# A nanobody interface with a DUF6630 family protein

The starting design was a 120-residue nanobody modelled against an acidic, loop-rich surface of a DUF6630 family protein from Metabacillus fastidiosus. All structures and binding outcomes here were computed, not measured.

Target sequence: MDLYSKIIKEKIFSVKEAEEAFDYLNDNYYVAYIDWKLDFEDVVYNLNLLLHKLGYEQLELRDNDDLLGEEAIEYIAKYINNENWECISIDVDTDGLYIGIVNLRHIEELEKAVEQLGYKLYRY

Starting sequence: DVQLVESGGGLVQAGGSLGLSCAASGTIMRNYKMGWYRQAPGKQREMVATSFSLGRTVYADSAKGRFTISRDNAKNTVYLQMNSLKPEDTAVYYCNYEYESKSIGERDYWGQGTQVTVSS

Predicted structure:
């Protein structure tokens, strides 16, 4: 079960209010909320929770005190992304971003669905 | 340490436009946000627009479609273009600079504010 299935197949945003839906997705490791000031080590930790949920190999990266929040995500995504899956974020007009890891074949459909909800999807 | 220099406030007729600017100087950190808050008499200070280090922006509902925040990273300066101004936009506008680092912790800096007055 992945983020795509929750949004597209189960239509979580049709059966829950947006805040409740994002809380559920975050609580169950389909996404991770990354605040703009979350330090690099904690961003790695949170992305590893997503990787673990998906059964993927964990990251072991050297700490970097200069990269926080969005800049940490952009850097770390290079170590996650491959020919099969990619990091994305959903911007809901807050100081942070909801990060997910999705199959490349599903990103375009997911982006359209997210935009229809009034949110922005960024790719890394 | 960071100092913020605001400019651009003043008196304008309803329907008019104003541009605000805020230059940050001193020790500027890489991971930061800069933005604009406002406070009308008797009200709480509220966010108007925020710009993050990679260019992402966030707006209050009252500002969407009328105000545009932009950033010049070379000058460490953030701008707020305010169009279609209404009397309810009358407030003191404050520049905010906030950053976090592991070695220094969280820091939060505010300008002295600039008055924007929109007459009907």
């Amino acid at each position: 079960m992945d983020l795509y299935s929750k949004i597209i197949k189960e239509k979580i945003f049709s059966v829950k209010e947006a805040e409740e839906a994002f809380d559920y997705l975050n609580d169950n490791y389909y996404v991770a909320y990354i605040d703009w000031k979350l330090d690099f080590e904690d961003v790695v930790y949170n992305l590893n929770l997503l990787l673990h949920k998906l059964g993927y190999e964990q990251l072991e990266l050297r700490d970097n005190d200069d990269l926080l929040g969005e800049e940490a995500i952009e850097y770390i995504a290079k170590y996650i992304n491959n020919e099969n899956w990619e990091c994305i974020s959903i911007d809901v007009d807050t100081d942070g971003l909801y990060i997910g890891i999705v199959n490349l074949r599903h990103i375009e459909e997911l982006e359209k669905a997210v935009e229809q909800l009034g949110y922005k999807l960024y790719r890394y | 340490d960071v100092q913020l220099v605001e400019s651009g406030g003043g008196l304008v007729q309803a329907g008019g436009s104003l541009g605000l600017s805020c230059a940050a100087s001193g020790t500027i950190m890489r991971n930061y946000k800069m933005g604009w808050y406002r406070q009308a008499p008797g009200k709480q200070r509220e966010m108007v627009a925020t710009s993050f280090s990679l260019g992402r922006t966030v707006y209050a509902d009252s500002a969407k479609g009328r105000f545009t925040i932009s950033r010049d990273n070379a000058k460490n300066t953030v701008y707020l273009q305010m169009n279609s101004l209404k009397p309810e936009d009358t407030a003191v506008y404050y520049c905010n600079y906030e950053y976090e680092s592991k070695s220094i912790g969280e820091r939060d800096y505010w300008g002295q504010g600039t008055q924007v007055t929109v007459s009907s």

Residues were numbered sequentially along each chain, without an antibody scheme. In the binder's second recognition loop, CDR2, R56 formed salt bridges with target E70 and D91, hydrogen-bonded to the T94 and D95 backbone, and lay against L97 and Y122. Binder K33, F52 and E98 surrounded target W36, while K102 in CDR3 paired with target E41, D63 and D65. Each variant was made from the best binder so far, termed the parent sequence.

## CDR1 and CDR2 near target E71

The set N to Y at position 31 and L to K at position 54 was predicted to match the parent sequence, which was retained. Binder Y31 kept the hydrogen bonds to the target backbone at D66 and L68 and added one to E71. K54 gained a salt bridge with target E71 but lost leucine's contact with E70. Losses elsewhere, including the hydrogen bond from binder S53 to target E71, may have offset the gains.

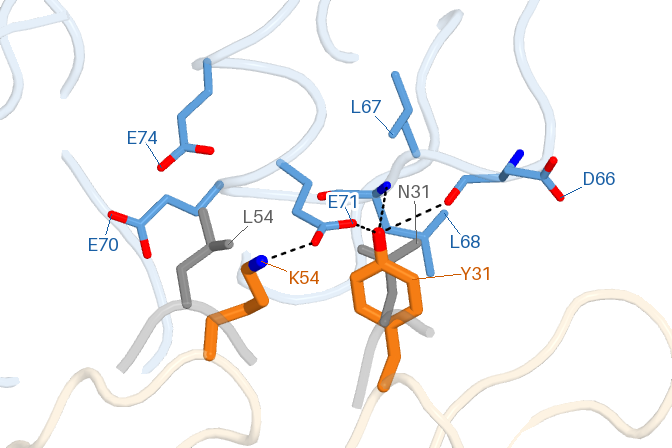
N to Y at 31 and L to K at 54 near target L68 and E71, with old side chains gray, new ones orange and target residues blue. The close-ups each come from a single predicted structure, whose polar contacts are dashed; the discussion ignores those that don't recur across predictions.

Computationally, the binder carrying N to F at position 31, L to Y at 54 and K to S at 102 bound far less favorably than the parent sequence. It had no reliable placement. Possible causes included the loss of lysine's salt bridges and added bulk near target L68 and E71.

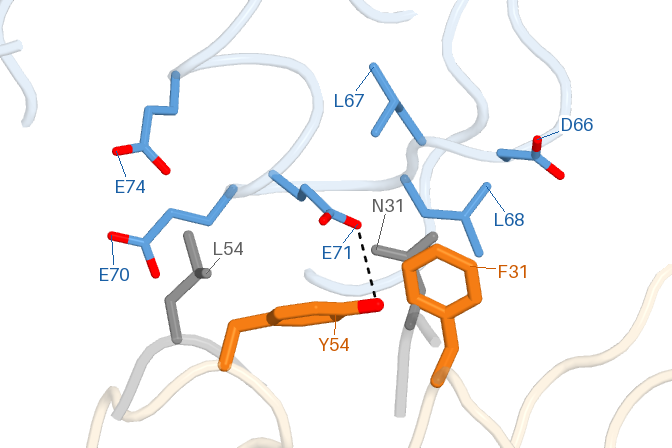
N to F at 31 and L to Y at 54 near target L68, E70 and E71.

## CDR2 and CDR3 along the acidic surface

The variant with L to K at position 54, R to Q at 56 and E to L at 98 was predicted to be far looser than the parent sequence. Its pose was uncertain. Neutral glutamine and leucine could not reproduce the salt bridges to target E70, D91 and K37, which probably contributed.

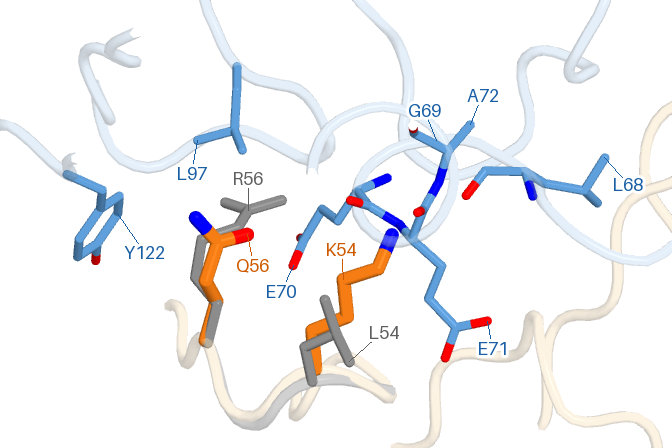
R to Q at 56 and L to K at 54, overlaid on the parent pose near target E70, E71 and Y122.

The set F to N at position 52, S to Y at 53 and V to Q at 58 greatly underperformed the parent sequence in prediction. No dependable binding mode emerged. Polar amides may have replaced the nonpolar contacts with target W36 and D93 poorly, and tyrosine may have crowded E71.

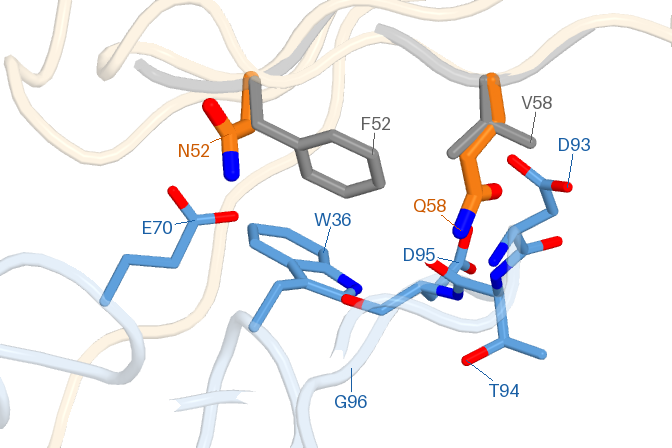
F to N at 52 and V to Q at 58, overlaid on the parent pose near target W36 and D93.

As modelled, the binder carrying F to Y at position 52, S to R at 53 and R to W at 56 bound far less favorably than the parent sequence. Its orientation was unresolved. An arginine at 53 apparently did not compensate for removing the one that reached target E70 and D91.

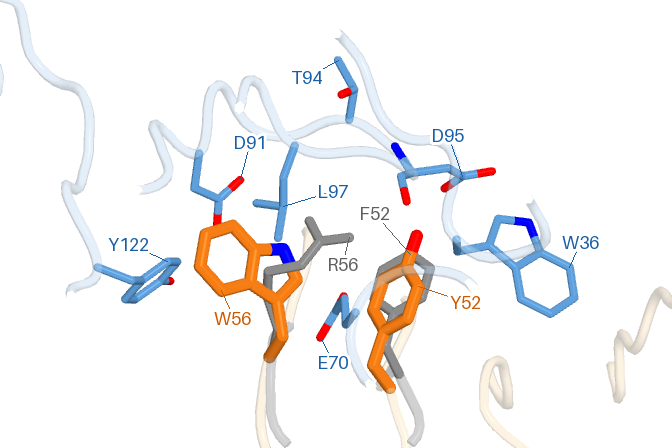
R to W at 56 and F to Y at 52, overlaid on the parent pose near target W36, E70 and D91.

With V to D at position 58 and K to N at 102, binding was expected to be far looser than for the parent sequence. The complex could not be modelled confidently. Both mutations made the binder more negative, and aspartate may have repelled target D93, which valine had touched.

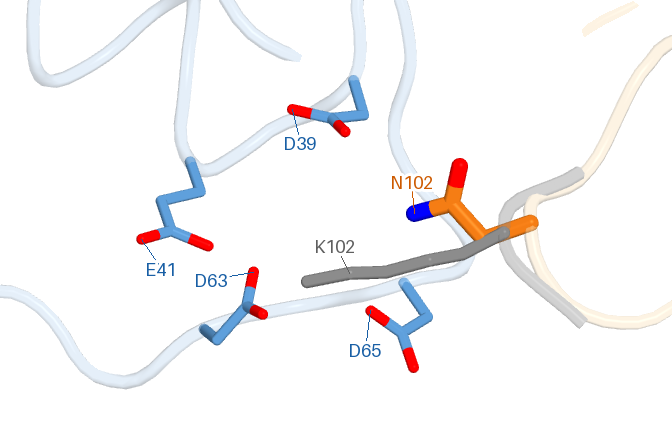
K to N at 102 near target D39, E41, D63 and D65.

The pair F to L at position 52 and L to N at 54 was predicted to fall far short of the parent sequence. No trustworthy pose was found. Reduced nonpolar surface against target W36 and the E70 and E71 side chains was a plausible cause.

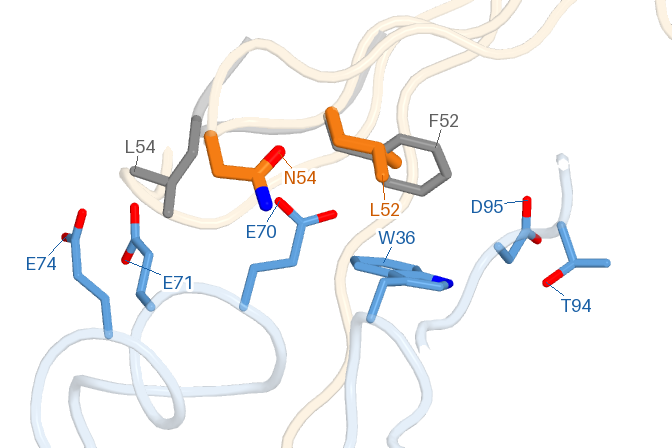
F to L at 52 and L to N at 54, overlaid on the parent pose near target W36, E70 and E71.

Computationally, the binder carrying L to F at position 54 and R to Y at 56 bound much less favorably than the parent sequence. Its placement was unclear. Aromatic bulk seemed a poor substitute for arginine's charge and hydrogen-bond donors among the target's carboxylates.

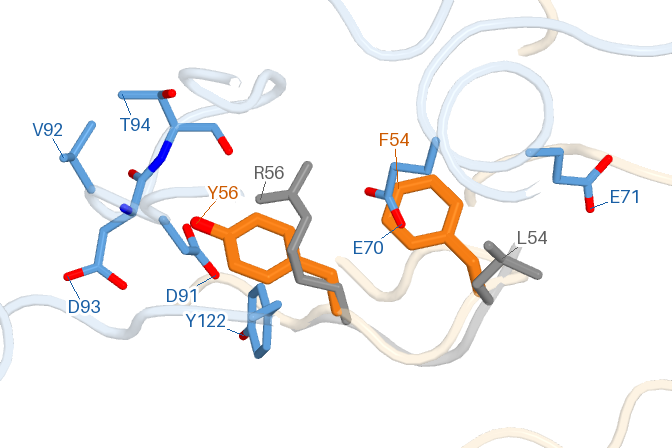
L to F at 54 and R to Y at 56, overlaid on the parent pose near target E70, E71 and D91.

The variant with Y to W at position 32 and R to S at 56 was predicted to be far looser than the parent sequence. It also lacked a credible pose. Binder Y32 had only grazed target W36, so loss of the arginine network was the likelier explanation, though the mutations were not separated.

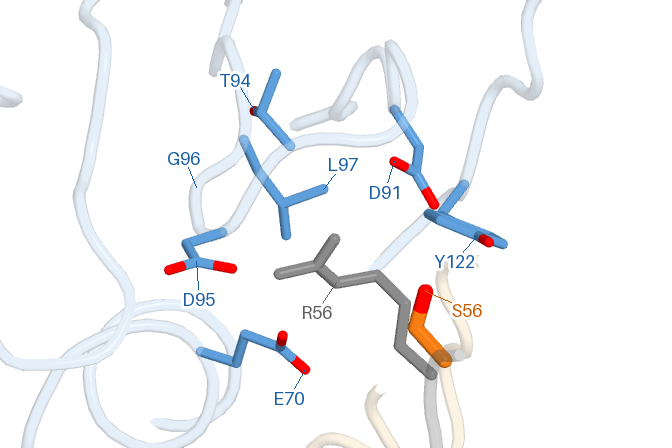
R to S at 56, overlaid on the parent pose near target E70, D91 and Y122.

## CDR3 and the surroundings of target W36

The set E to F at position 100 and K to N at 102 was predicted to outperform the parent sequence, and it became the new parent. Like the glutamate before it, F100 contacted target K37 and L68, but its ring probably suited leucine and lysine's hydrocarbon stem better. N102 exchanged salt bridges for a hydrogen bond to the target D65 backbone, and binder N31 lost its hydrogen bonds to target D66 and L68. Neither mutation was tested alone.

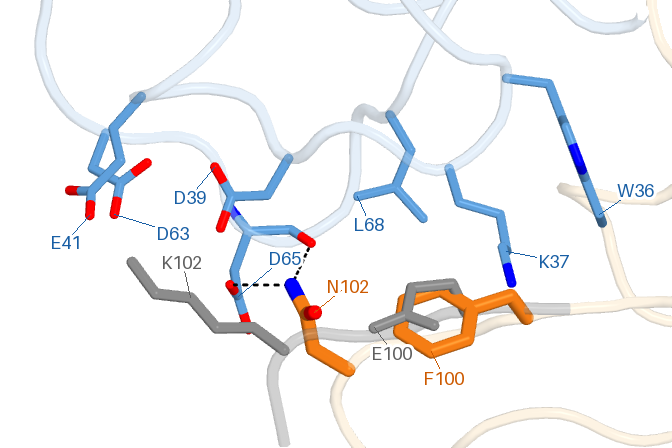
E to F at 100 and K to N at 102 near target K37, D65 and L68.

As modelled, the binder carrying F to Y at position 100, S to T at 101 and N to K at 102 bound comparably to the parent sequence, which was kept. Y100 preserved the contacts with target K37 and L68, while T101 lost serine's marginal contact with L68. K102 replaced the backbone hydrogen bond with salt bridges to target D39 and D65.

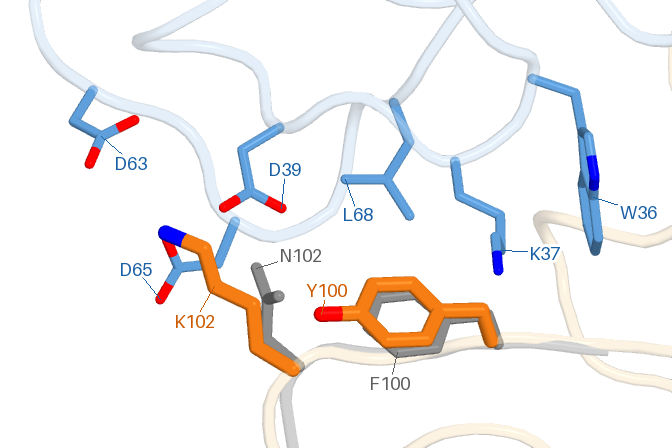
F to Y at 100 and N to K at 102 near target K37, D39, D65 and L68.

With F to E at position 52, V to L at 58 and S to N at 101, binding was expected to be far looser than for the parent sequence. No reliable complex resulted. Replacing the ring beside target W36 and D95 with a carboxylate probably sacrificed packing and introduced repulsion.

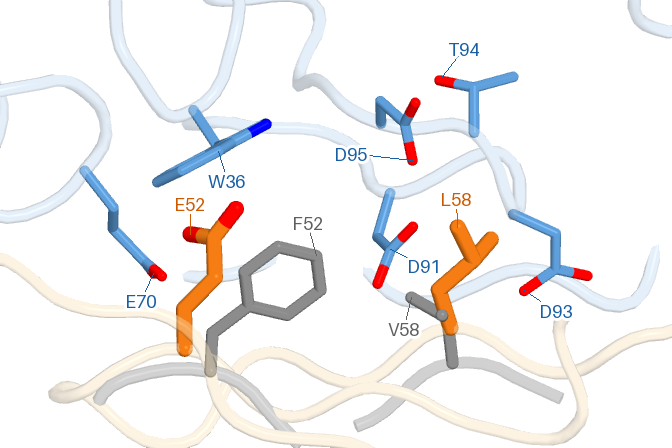
F to E at 52 and V to L at 58 near target W36, D93 and D95.

The pair N to K at position 102 and E to G at 106 was predicted to match the parent sequence and was not carried forward. Where asparagine had bonded to the target backbone, lysine formed salt bridges with D39, E41, D63 and D65. Glycine gave up the salt bridge to target K37, so the effects may have cancelled.

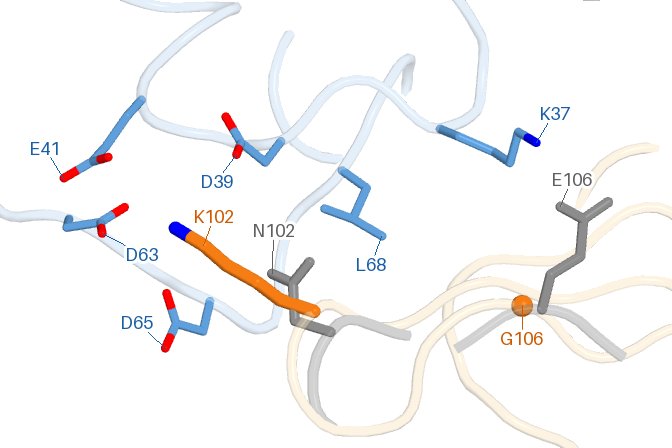
N to K at 102 and E to G at 106 near target K37, D39 and D65.

Computationally, the binder carrying F to L at position 52 and N to D at 102 bound less favorably than the parent sequence. L52 still touched target W36 but no longer D95. D102 lost the backbone hydrogen bond and brought negative charge close to target D39 and D65. These costs apparently outweighed new contacts made by binder N31, S53 and V58.

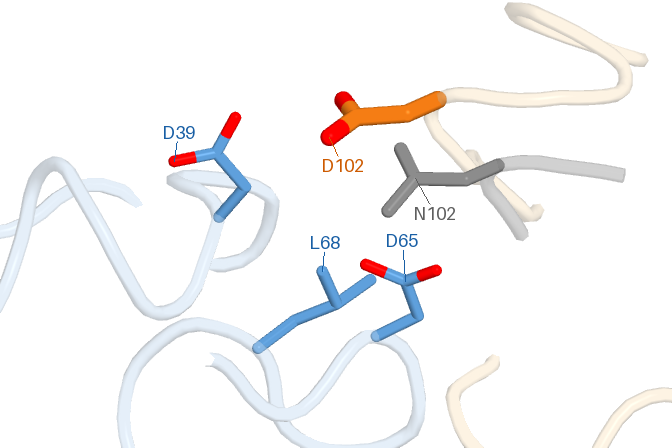
N to D at 102 near target D39, D65 and L68.

The variant with S to T at position 101, N to K at 102 and R to G at 107 was predicted to be far tighter than the parent sequence, and replaced it. K102 traded the backbone hydrogen bond for salt bridges to target D39 and D65. Relative to the parent, binder F100 gained contact with target W36, and E98 a salt bridge with target K37. Position 101 still only brushed target L68, and 107 had no persistent contact before or after. The same mutations at 101 and 102 had brought no gain alongside Y100, so glycine may have helped the loop settle, but the contacts did not fully explain the size of the improvement.

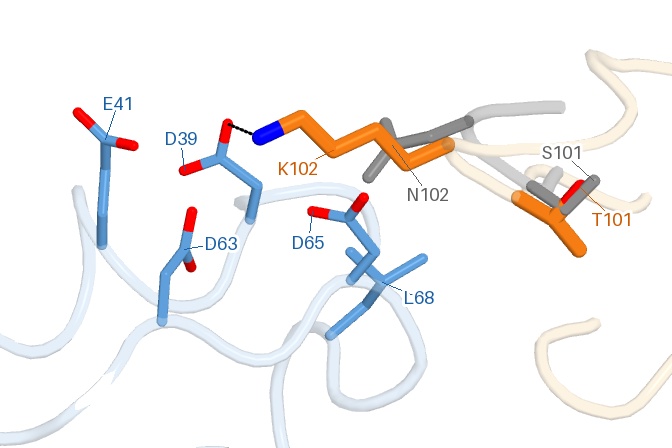
S to T at 101 and N to K at 102 near target D39, D65 and L68.

## The loops between target W36 and E71

The set R to H at position 30, R to S at 56 and E to Y at 98 greatly underperformed the parent sequence in prediction. Its binding mode was undetermined. The replaced residues had formed salt bridges with target E71, D91 and K37, respectively, and their combined loss was a likely cause.

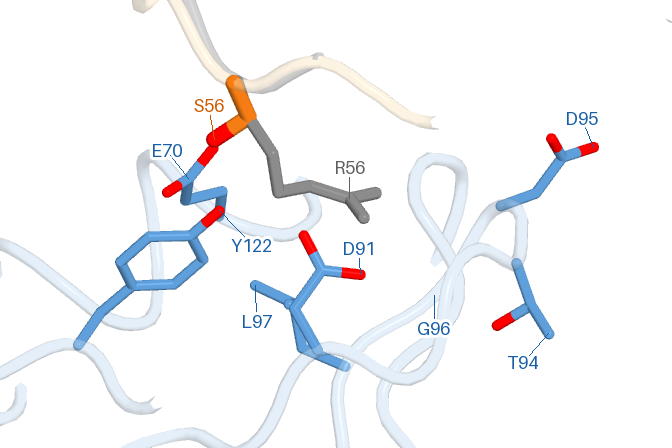
R to S at 56, overlaid on the parent pose near target D91, T94 and D95.

As modelled, the binder carrying N to T at position 31 and L to R at 54 bound less favorably than the parent sequence. T31 stayed against target W36 and L68 but lost the parent's hydrogen bond to the W36 backbone. R54 formed salt bridges with target E71 and E74 but left E70. Binder R56 and F100 also lost contact with target Y122 and W36, respectively, suggesting that the added charge pairs did not repay a poorer fit.

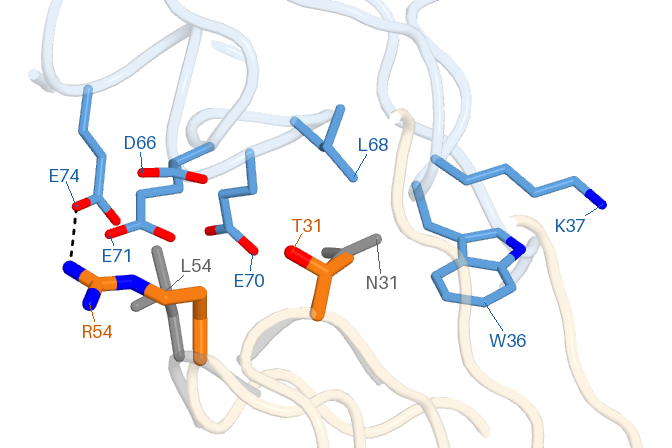
N to T at 31 and L to R at 54 near target W36, E71 and E74.

## The whole interface

The best design differed from the start by E to F at position 100, S to T at 101 and R to G at 107, with lysine restored at 102. It was predicted to bind far better than the start, through a confidently modelled interface.

Final sequence: DVQLVESGGGLVQAGGSLGLSCAASGTIMRNYKMGWYRQAPGKQREMVATSFSLGRTVYADSAKGRFTISRDNAKNTVYLQMNSLKPEDTAVYYCNYEYFTKSIGEGDYWGQGTQVTVSS

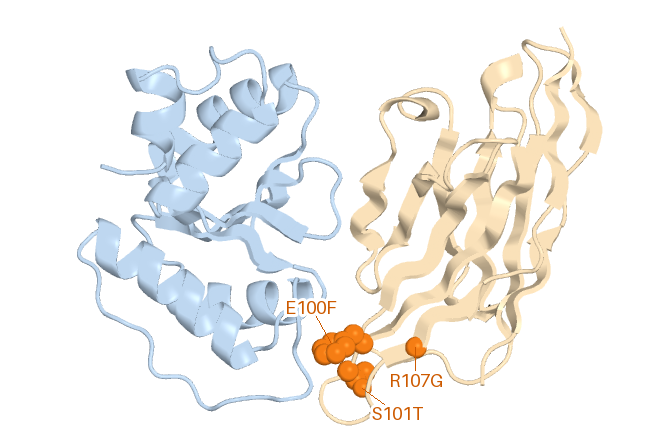
The final complex, with the target pale blue, the binder pale orange and side chains that differ from the start as orange spheres.

The predictions favored positive charges facing the target's acids: binder R56 at D91, K33 at D95, R30 at E71, framework K64 at D93, and K102 at D39 and D65. Every variant lacking R56 fared far worse, though each carried other mutations, whereas position 102 could also accommodate asparagine. Around target W36 and L68, the favored binder had aromatic rings at 52 and 100 and a hydrogen-bonding side chain at 31. It kept nonpolar L54 and V58, paired E98 and E106 with target K37, and had glycine at the noncontacting position 107. The predictions argued against replacing R56 or F52, placing acidic residues at 52, 58 or 102, and adding salt bridges at the expense of existing packing.